The target is the RNA polymerase sigma factor 70 region 4 type 2 domain-containing protein from Micrococcales.

Target sequence: MSAMTAAAHEPSLRLSYARARLAEIDRMRQVYLASLDGLPQRDIAAAVHLSQASVHRMIVRARALGMEHESVEEVVLQRFVGQISTAQMLVRLASIESWVPRVIDPVDGVLPGDSRADLDELCEDGLISEDEVDQVLDARE

Starting nanobody, numbered sequentially along the chain: QLQLVESGGGLVQAGGSMRLSCAASRNIDDFLVGWHRQAPGKQRELVAKILGRRTNYADSVKGRFTISRDNTKNTVYLQMNSLKVEDTAVYYCAATDFDAGKDYWGQGTQVTVSS

In silico complex, binder last:
Amino acid sequence: MSAMTAAAHEPSLRLSYARARLAEIDRMRQVYLASLDGLPQRDIAAAVHLSQASVHRMIVRARALGMEHESVEEVVLQRFVGQISTAQMLVRLASIESWVPRVIDPVDGVLPGDSRADLDELCEDGLISEDEVDQVLDARE
Amino acid sequence: QLQLVESGGGLVQAGGSMRLSCAASRNIDDFLVGWHRQAPGKQRELVAKILGRRTNYADSVKGRFTISRDNTKNTVYLQMNSLKVEDTAVYYCAATDFDAGKDYWGQGTQVTVSS
């Protein structure tokens, strides 16, 4: 595939990635929230068409990631796919109560957080602009 | 298509307090809203700004001025306490709509602090 053909496809591929990633985040959050409301894991598993073991692992991971709260990645992806506007994204990013630094886990490697580095990585991926990152950081000073 | 109207300015003695209001003609919940001021012969400077619930202030006014918003009234306020003669200026409300890429400005309200 030529460089010209790859460049023509990159916007569609990036959008497809963003949609898939956001759907994965949403499913994990909904599974986790249902468990917090007391729904048995068997019933959750039936609803999402996964094994109980998979649902259990998803809940454990969602709790460790603090998924009762929206993340920087999630908010940026929501804007990128058109679920929220740029203004809504900037307000939500400015409103995140605490920045969670990246954590180096001896088993899982670098875990994502809600940090300056996470915004910079999203910017490098073309999901948020440098100007938009600057607005968020300026508002949070 | 967004109109901003400042009010609340006037004459106040040094050490006094005053509250400015910036009423918007429509919803500005997601806008960056700021108060700027321009003293005679000086450049316009940012005084305070608010985005969502995050506020920022110029060093010269920290601890004395408070910006706040009442989204039910489409209004942003600047509470100015411990006023100094140096605070004398025309105060402007400005709003940025990031979705439209536009800035809007009010006409300004005069604040005069007498010794």

Nothing here has been assayed, and all structures and effects on binding are a model's predictions.

## Step 1: positions 49, 53 and 99

In our computational screen, swapping the binder's lysine 49 to histidine, arginine 53 to glutamate and aspartate 99 to glutamine is predicted to weaken binding greatly. Originally, Lys49 and Arg53 in CDR2 form salt bridges with the target's Asp138 and Glu97, respectively, while Asp99 in CDR3 hydrogen-bonds to the target's Ser85 and the backbone of Thr86 and Ala87. The variant has no reliable pose, so lost charge pairing is only a possible cause. The starting design remains the parent sequence, the best so far and the base for further swaps.

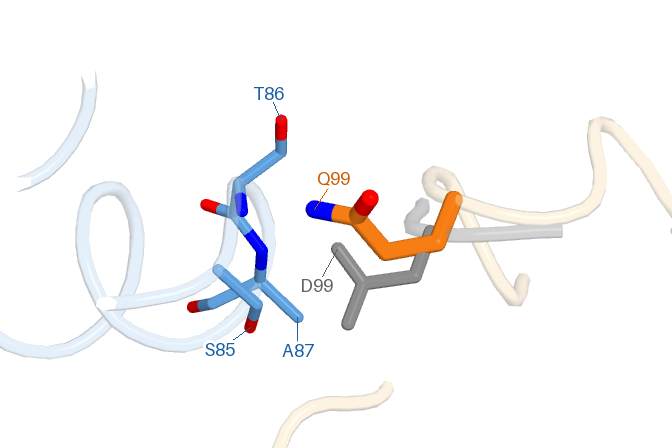
Aspartate 99 to glutamine is overlaid on the parent's pose, with the old side chain gray, the new one orange and target Ser85, Thr86 and Ala87 blue. Dashes in these pictures mark polar contacts in a single prediction; a bond that most other predictions lack is treated as absent in the text.

## Step 2: positions 29 and 98

Consider aspartate 29 to leucine with phenylalanine 98 to tryptophan, a pairing that sharply worsens modelled binding. Asp29 in CDR1 only grazes the target's Val91, whereas Phe98 in CDR3 rests against its Ala87, Leu90 and Gln135. The larger indole may not fit there, although the variant cannot be placed with confidence and neither swap is isolated. Both are discarded.

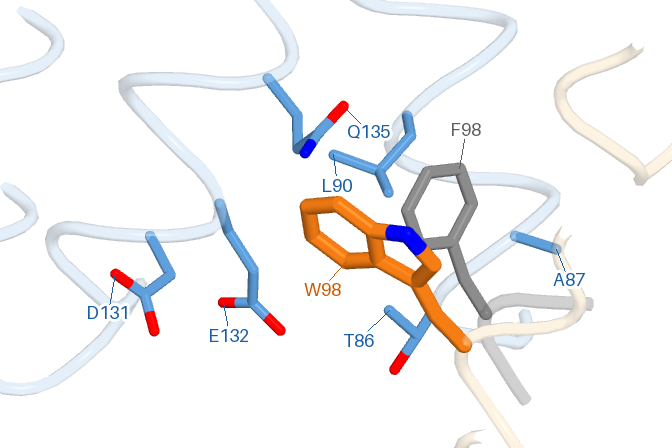
Phenylalanine 98 to tryptophan is overlaid on the parent's pose beside target Ala87, Leu90 and Gln135.

## Step 3: positions 98 and 99

If phenylalanine 98 to tyrosine and aspartate 99 to threonine are engineered into this binder, the target is expected to find it a much looser partner. No dependable complex emerges, and the parent sequence stands. Tyrosine would bring a hydroxyl into largely nonpolar packing. Threonine removes a carboxylate from the start of a target helix, at Thr86 and Ala87, where exposed backbone amides typically welcome negative charge.

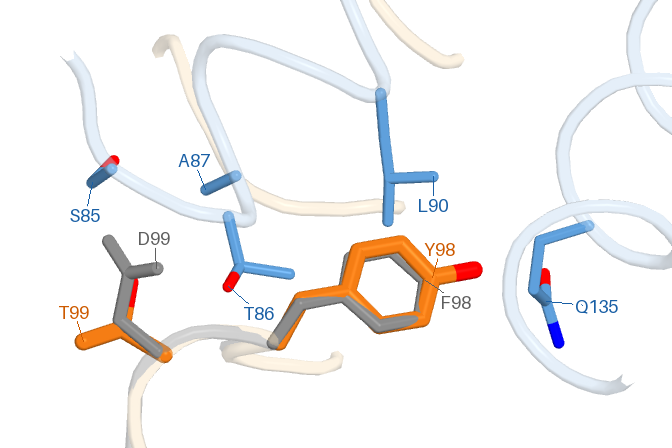
Phenylalanine 98 to tyrosine and aspartate 99 to threonine are overlaid on the parent's pose near target Ser85, Ala87 and Leu90.

## Step 4: positions 52 and 98

It seems that glycine 52 to aspartate and phenylalanine 98 to arginine, when placed in the parent sequence, are highly unfavorable to predicted binding. Gly52 in CDR2 brushes the target's Val91, and Phe98 lies against its Leu90, so both swaps could put charge beside hydrophobic groups. The new geometry is too uncertain to confirm this, and neither is kept.

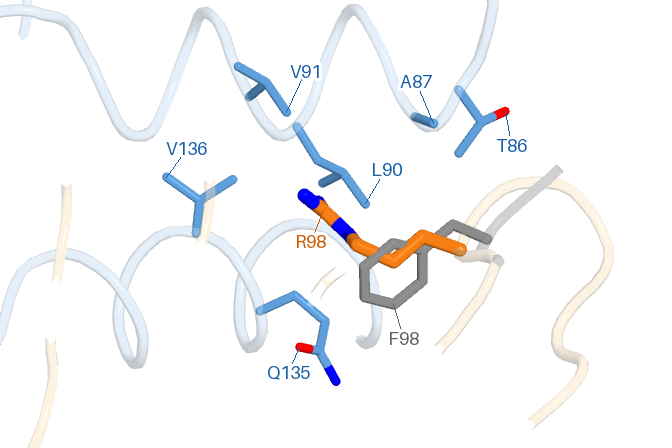
Phenylalanine 98 to arginine is overlaid on the parent's pose among target Ala87, Leu90, Val91 and Gln135.

## Step 5: position 49

Let us turn to lysine 49 to arginine. It severely hurts computed binding to the target. Lys49 pairs with the target's Asp138, and although arginine preserves the charge, the model finds no convincing arrangement for the complex. Because this swap stands alone, it suggests that the site depends on lysine's reach or compact amino group as well as its charge. Lys49 stays.

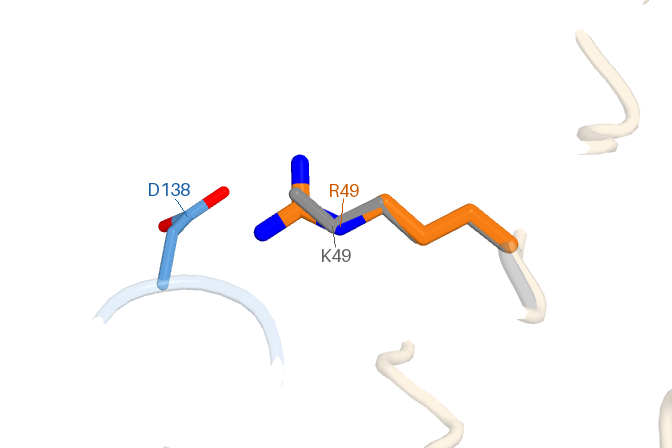
Lysine 49 to arginine is overlaid on the parent's pose next to target Asp138.

## Step 6: positions 32, 52 and 99

Here leucine 32 to serine, glycine 52 to alanine and aspartate 99 to glutamate lower predicted binding steeply. Leu32 in CDR1 and Gly52 make only marginal contact with the target's Gln135 and Val91, respectively. Glutamate's extra methylene might push the carboxylate out of register with the target's backbone, but with combined swaps and no trustworthy structure, the cause stays open. The parent sequence is unchanged.

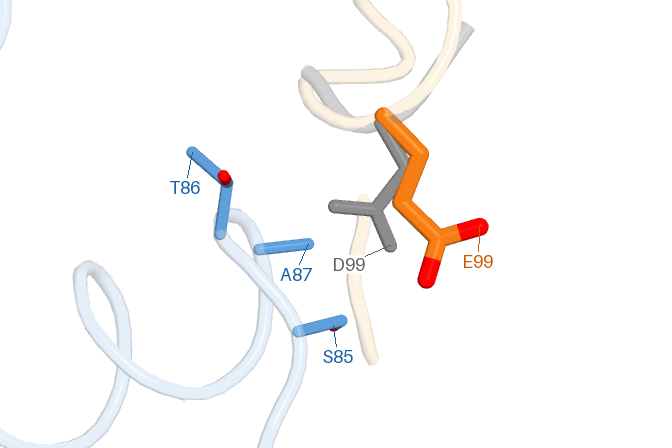
Aspartate 99 to glutamate is overlaid on the parent's pose beside target Ser85, Thr86 and Ala87.

## Step 7: position 98

In our screen, phenylalanine 98 to valine is predicted to weaken binding greatly. Valine is still hydrophobic, but its short, branched side chain probably cannot span the target's Ala87, Leu90 and Gln135 as the ring does. Although the variant's contacts are unresolved, this lone swap implies that nonpolar character is not enough. Phe98 is retained.

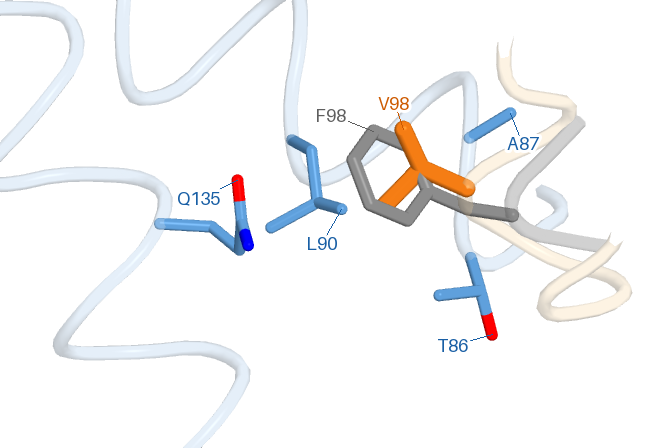
Phenylalanine 98 to valine is overlaid on the parent's pose against target Ala87, Leu90 and Gln135.

## Step 8: positions 30 and 51

Consider aspartate 30 to glutamine with leucine 51 to tryptophan, which leaves modelled binding about the same. In CDR1, Gln30 trades packing against the target's Ala87 and Val91 for its Gln88. In CDR2, Trp51 keeps leucine's contacts with target Val91, Ala94 and Ala139 and extends to Leu90 and Gln135. The binder's Arg53 also gains a backbone hydrogen bond to target Ser95. The swaps may each be neutral or may offset one another, and neither is adopted.

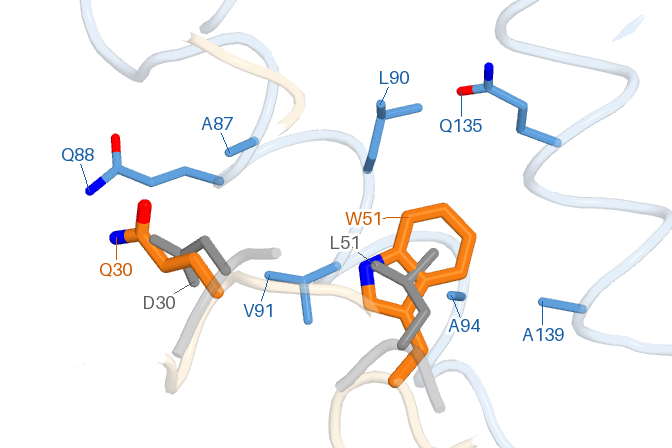
Leucine 51 to tryptophan and aspartate 30 to glutamine appear with target Gln88, Leu90, Val91 and Ala94.

## Step 9: positions 51, 54 and 99

If leucine 51 to valine, arginine 54 to methionine and aspartate 99 to tyrosine are introduced, the predicted result is a far looser partner. Arg54 in CDR2 hydrogen-bonds to the target's backbone at Ala94 and Ile96, which methionine's side chain cannot do. Valine shortens a hydrophobic contact, and tyrosine replaces the helix-capping carboxylate with a bulky ring. No credible pose distinguishes these explanations, and all are dropped.

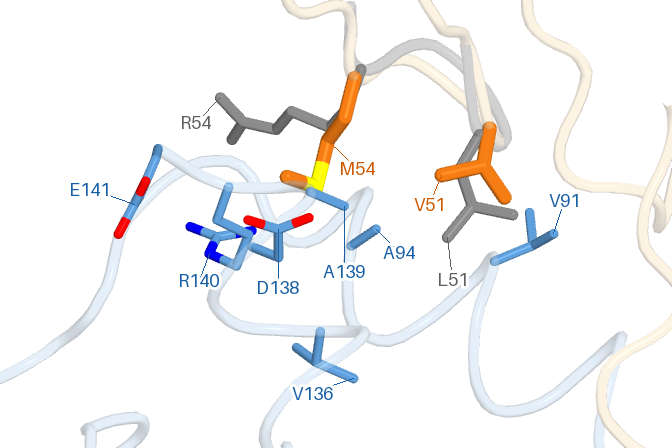
Arginine 54 to methionine and leucine 51 to valine are overlaid on the parent's pose near target Val91, Ala94, Ala139 and Arg140.

## Step 10: positions 53 and 54

It seems that arginine 53 to threonine and arginine 54 to lysine are together favorable to computed binding. Thr53 gives up the salt bridge to the target's Glu97 and the hydrogen bond to its Ser95, which it now only skims. Lys54 still packs against target Ala94 and Ala139 and remains near the like-charged Arg140, but loses arginine's hydrogen bonds to the backbone. These losses do not explain the improvement. The variant becomes the parent sequence.

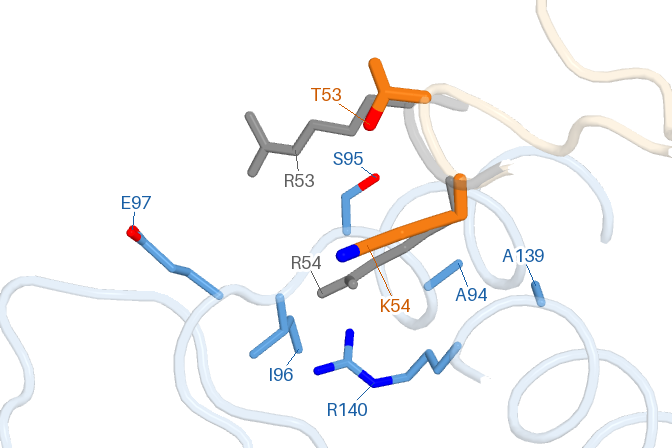
Arginine 54 to lysine and arginine 53 to threonine appear with target Ala94, Ser95, Glu97 and Arg140.

## Step 11: position 56

We turn to asparagine 56 to arginine. It makes little difference to predicted binding. Asn56 in CDR2 hydrogen-bonds to the target's backbone at Asp138 and Glu141 and leans on Ala139, whereas Arg56 forms salt bridges with Asp138 and Glu141. The new ion pairs may merely repay the lost bonds and the cost of ordering a long side chain. Asn56 is kept.

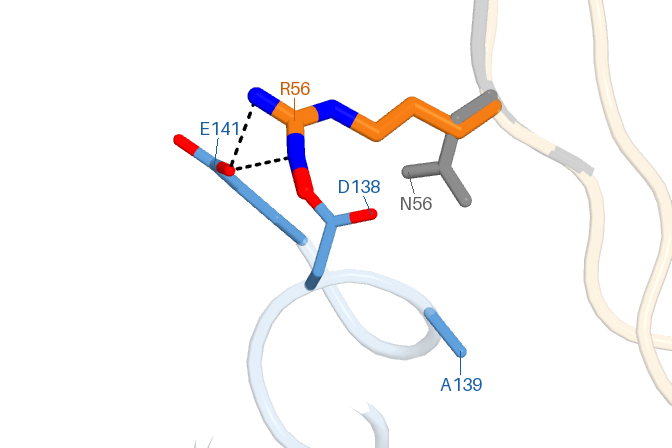
Asparagine 56 to arginine is shown beside target Asp138, Ala139 and Glu141.

## Step 12: positions 52 and 99

Here glycine 52 to leucine and aspartate 99 to serine lower modelled binding drastically. Leucine could crowd the target's Val91, while serine, shorter than aspartate and uncharged, may fail to hold its Ser85, Thr86 and Ala87. Both readings are tentative because the variant's placement is uncertain. The parent sequence stands.

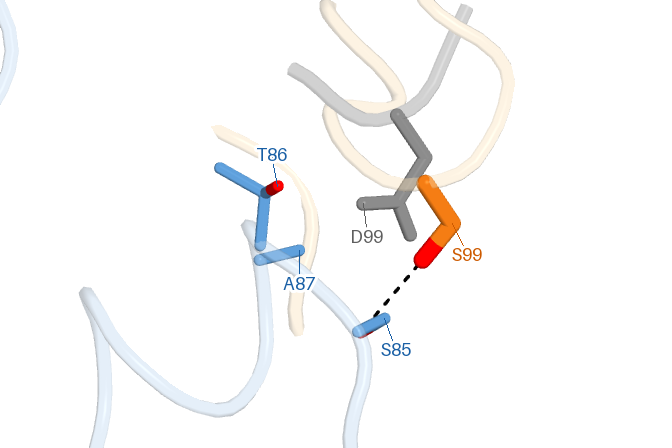
Aspartate 99 to serine is shown with target Ser85, Thr86 and Ala87.

## Step 13: position 30

In our screen, aspartate 30 to tyrosine is predicted to strengthen binding. Tyr30 preserves the packing against the target's Ala87 and Val91 and adds Gln88, covering what aspartate and glutamine each reach only in part. An aromatic ring plausibly suits this mostly nonpolar helix face better than a carboxylate does. Tyr30 joins Thr53 and Lys54 in the parent sequence.

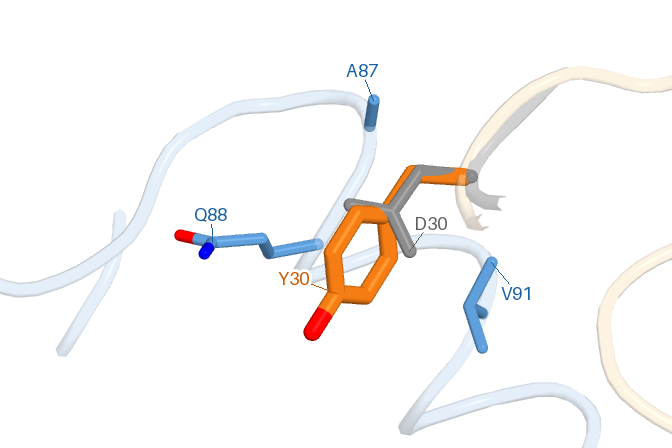
Aspartate 30 to tyrosine is shown with target Ala87, Gln88 and Val91.

## Step 14: positions 51 and 98

Consider leucine 51 to phenylalanine with phenylalanine 98 to lysine, which greatly worsens computed binding. Phe51 keeps the target's Val91 and gains Leu90 and Ala94, but loses Ala139. Lys98 hydrogen-bonds to target Gln135 and still lies against Ala87 and Leu90. Although the binder's Thr53 and Lys54 also gain contacts, replacing a ring with a charge on a nonpolar patch may cost more. That fits the other variants at position 98 without excluding a role for Phe51. Neither swap is kept.

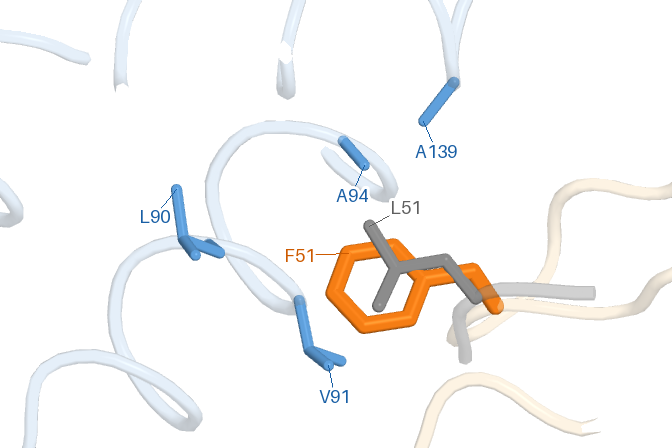
Leucine 51 to phenylalanine appears among target Leu90, Val91, Ala94 and Ala139.

## Step 15: positions 30, 32 and 52

If tyrosine 30 to phenylalanine, leucine 32 to isoleucine and glycine 52 to leucine are built in, the target is expected to find the binder a much looser partner. The model cannot position this variant reliably, and it is set aside. The first two swaps are conservative, so suspicion falls on added bulk near the target's Val91. Every replacement of Gly52 so far accompanies a large predicted loss, though always alongside other swaps.

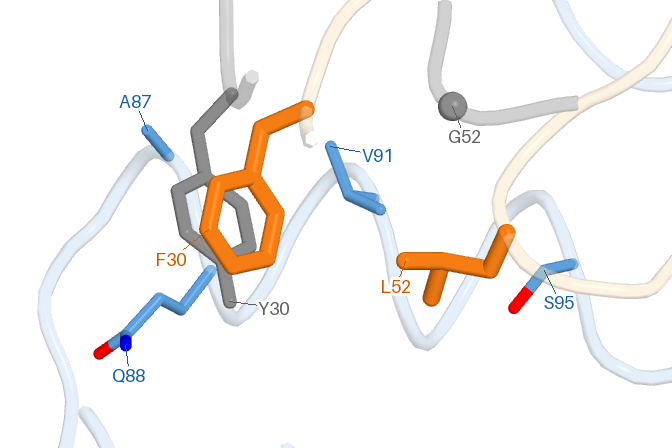
Tyrosine 30 to phenylalanine and glycine 52 to leucine appear with target Ala87, Gln88, Val91 and Ser95.

## Step 16: positions 49, 53 and 56

It seems that lysine 49 to isoleucine, threonine 53 to isoleucine and asparagine 56 to tryptophan are strongly unfavorable to predicted binding. Thr53 and Asn56 touch the target only lightly in this parent, whereas Lys49 holds the salt bridge to its Asp138. Losing that bridge is a plausible cause, given step 5, but no dependable structure confirms it. The parent sequence is retained.

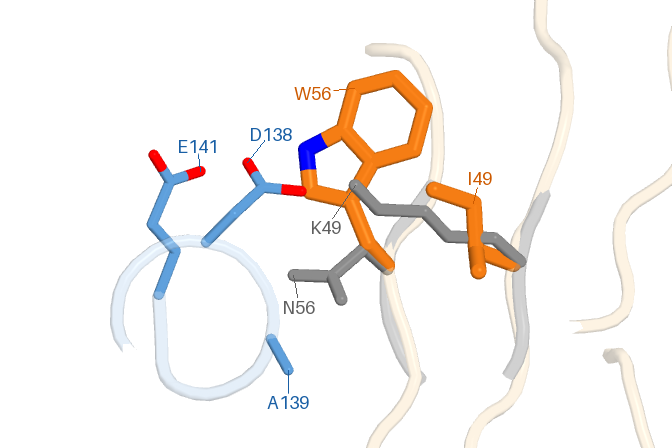
Asparagine 56 to tryptophan and lysine 49 to isoleucine are overlaid on the parent's pose near target Asp138, Ala139 and Glu141.

## Step 17: positions 29, 31 and 54

Let us examine aspartate 29 to glutamate, phenylalanine 31 to aspartate and lysine 54 to arginine. Together they help modelled binding. In CDR1, Glu29 just reaches the target's Val91, and position 31 makes no persistent contact before or after. The restored Arg54 extends its packing from target Ala94 to Ala139 and Arg140, despite the like charge, while the binder's Thr53 now packs against and hydrogen-bonds to target Ser95. A better-seated CDR2 may be responsible, but no single swap can be credited. All three enter the parent sequence.

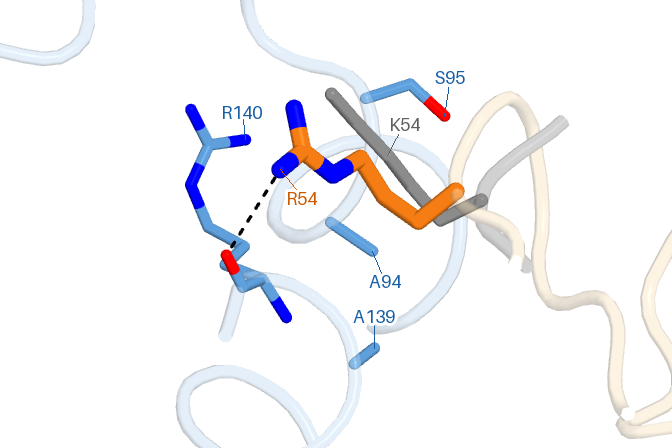
Lysine 54 to arginine is shown with target Ala94, Ser95, Ala139 and Arg140.

## Step 18: positions 51 and 99

Here leucine 51 to tyrosine and aspartate 99 to serine sharply lower predicted binding. Tyrosine would bring a hydroxyl toward the target's Val91, Ala94 and Ala139, and serine again removes the carboxylate from the start of the helix. Since tryptophan is accommodated at position 51 in step 8, bulk alone seems an unlikely cause, though the new contacts cannot be established. Neither swap is adopted.

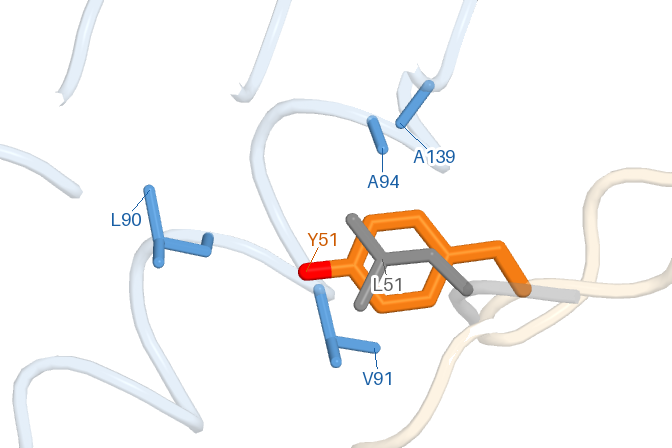
Leucine 51 to tyrosine appears among target Leu90, Val91, Ala94 and Ala139.

## What the predictions favor

The best design overall comes from step 17 and is predicted to bind far better than the start, with moderate confidence in its interface. It differs from the start by Glu29, Tyr30, Asp31 and Thr53.

Final sequence: QLQLVESGGGLVQAGGSMRLSCAASRNIEYDLVGWHRQAPGKQRELVAKILGTRTNYADSVKGRFTISRDNTKNTVYLQMNSLKVEDTAVYYCAATDFDAGKDYWGQGTQVTVSS

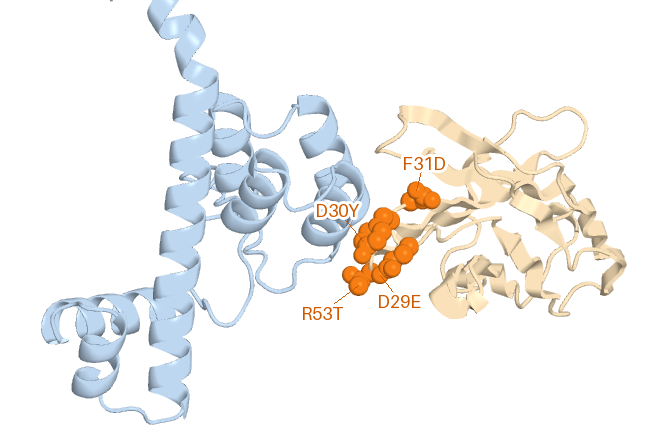
The final complex shows the target in pale blue and the binder in pale orange, with side chains that differ from the start as orange spheres.

The predictions favor a binder that covers the target's nonpolar helical surface, with Tyr30 over target Ala87, Gln88 and Val91, a hydrophobic Leu51 against target Val91, Ala94 and Ala139, and Phe98 on target Ala87, Leu90 and Gln135. Around this patch they favor closely fitted polar groups: Lys49 pairing with target Asp138, Asp99 capping the helix beside target Ser85, Thr53 bonding to target Ser95, and the long Arg54 lying along target Ala94, Ala139 and Arg140.

They argue most directly against arginine at binder position 49 and valine at 98. Other replacements of Lys49 or Phe98, and every one tried for Asp99 or Gly52, also fare badly, though only combinations test them. Extra contacts from a larger ring at 51 or arginine at 56 bring no evident predicted gain, so the fit of each side chain appears to matter more than how much it touches.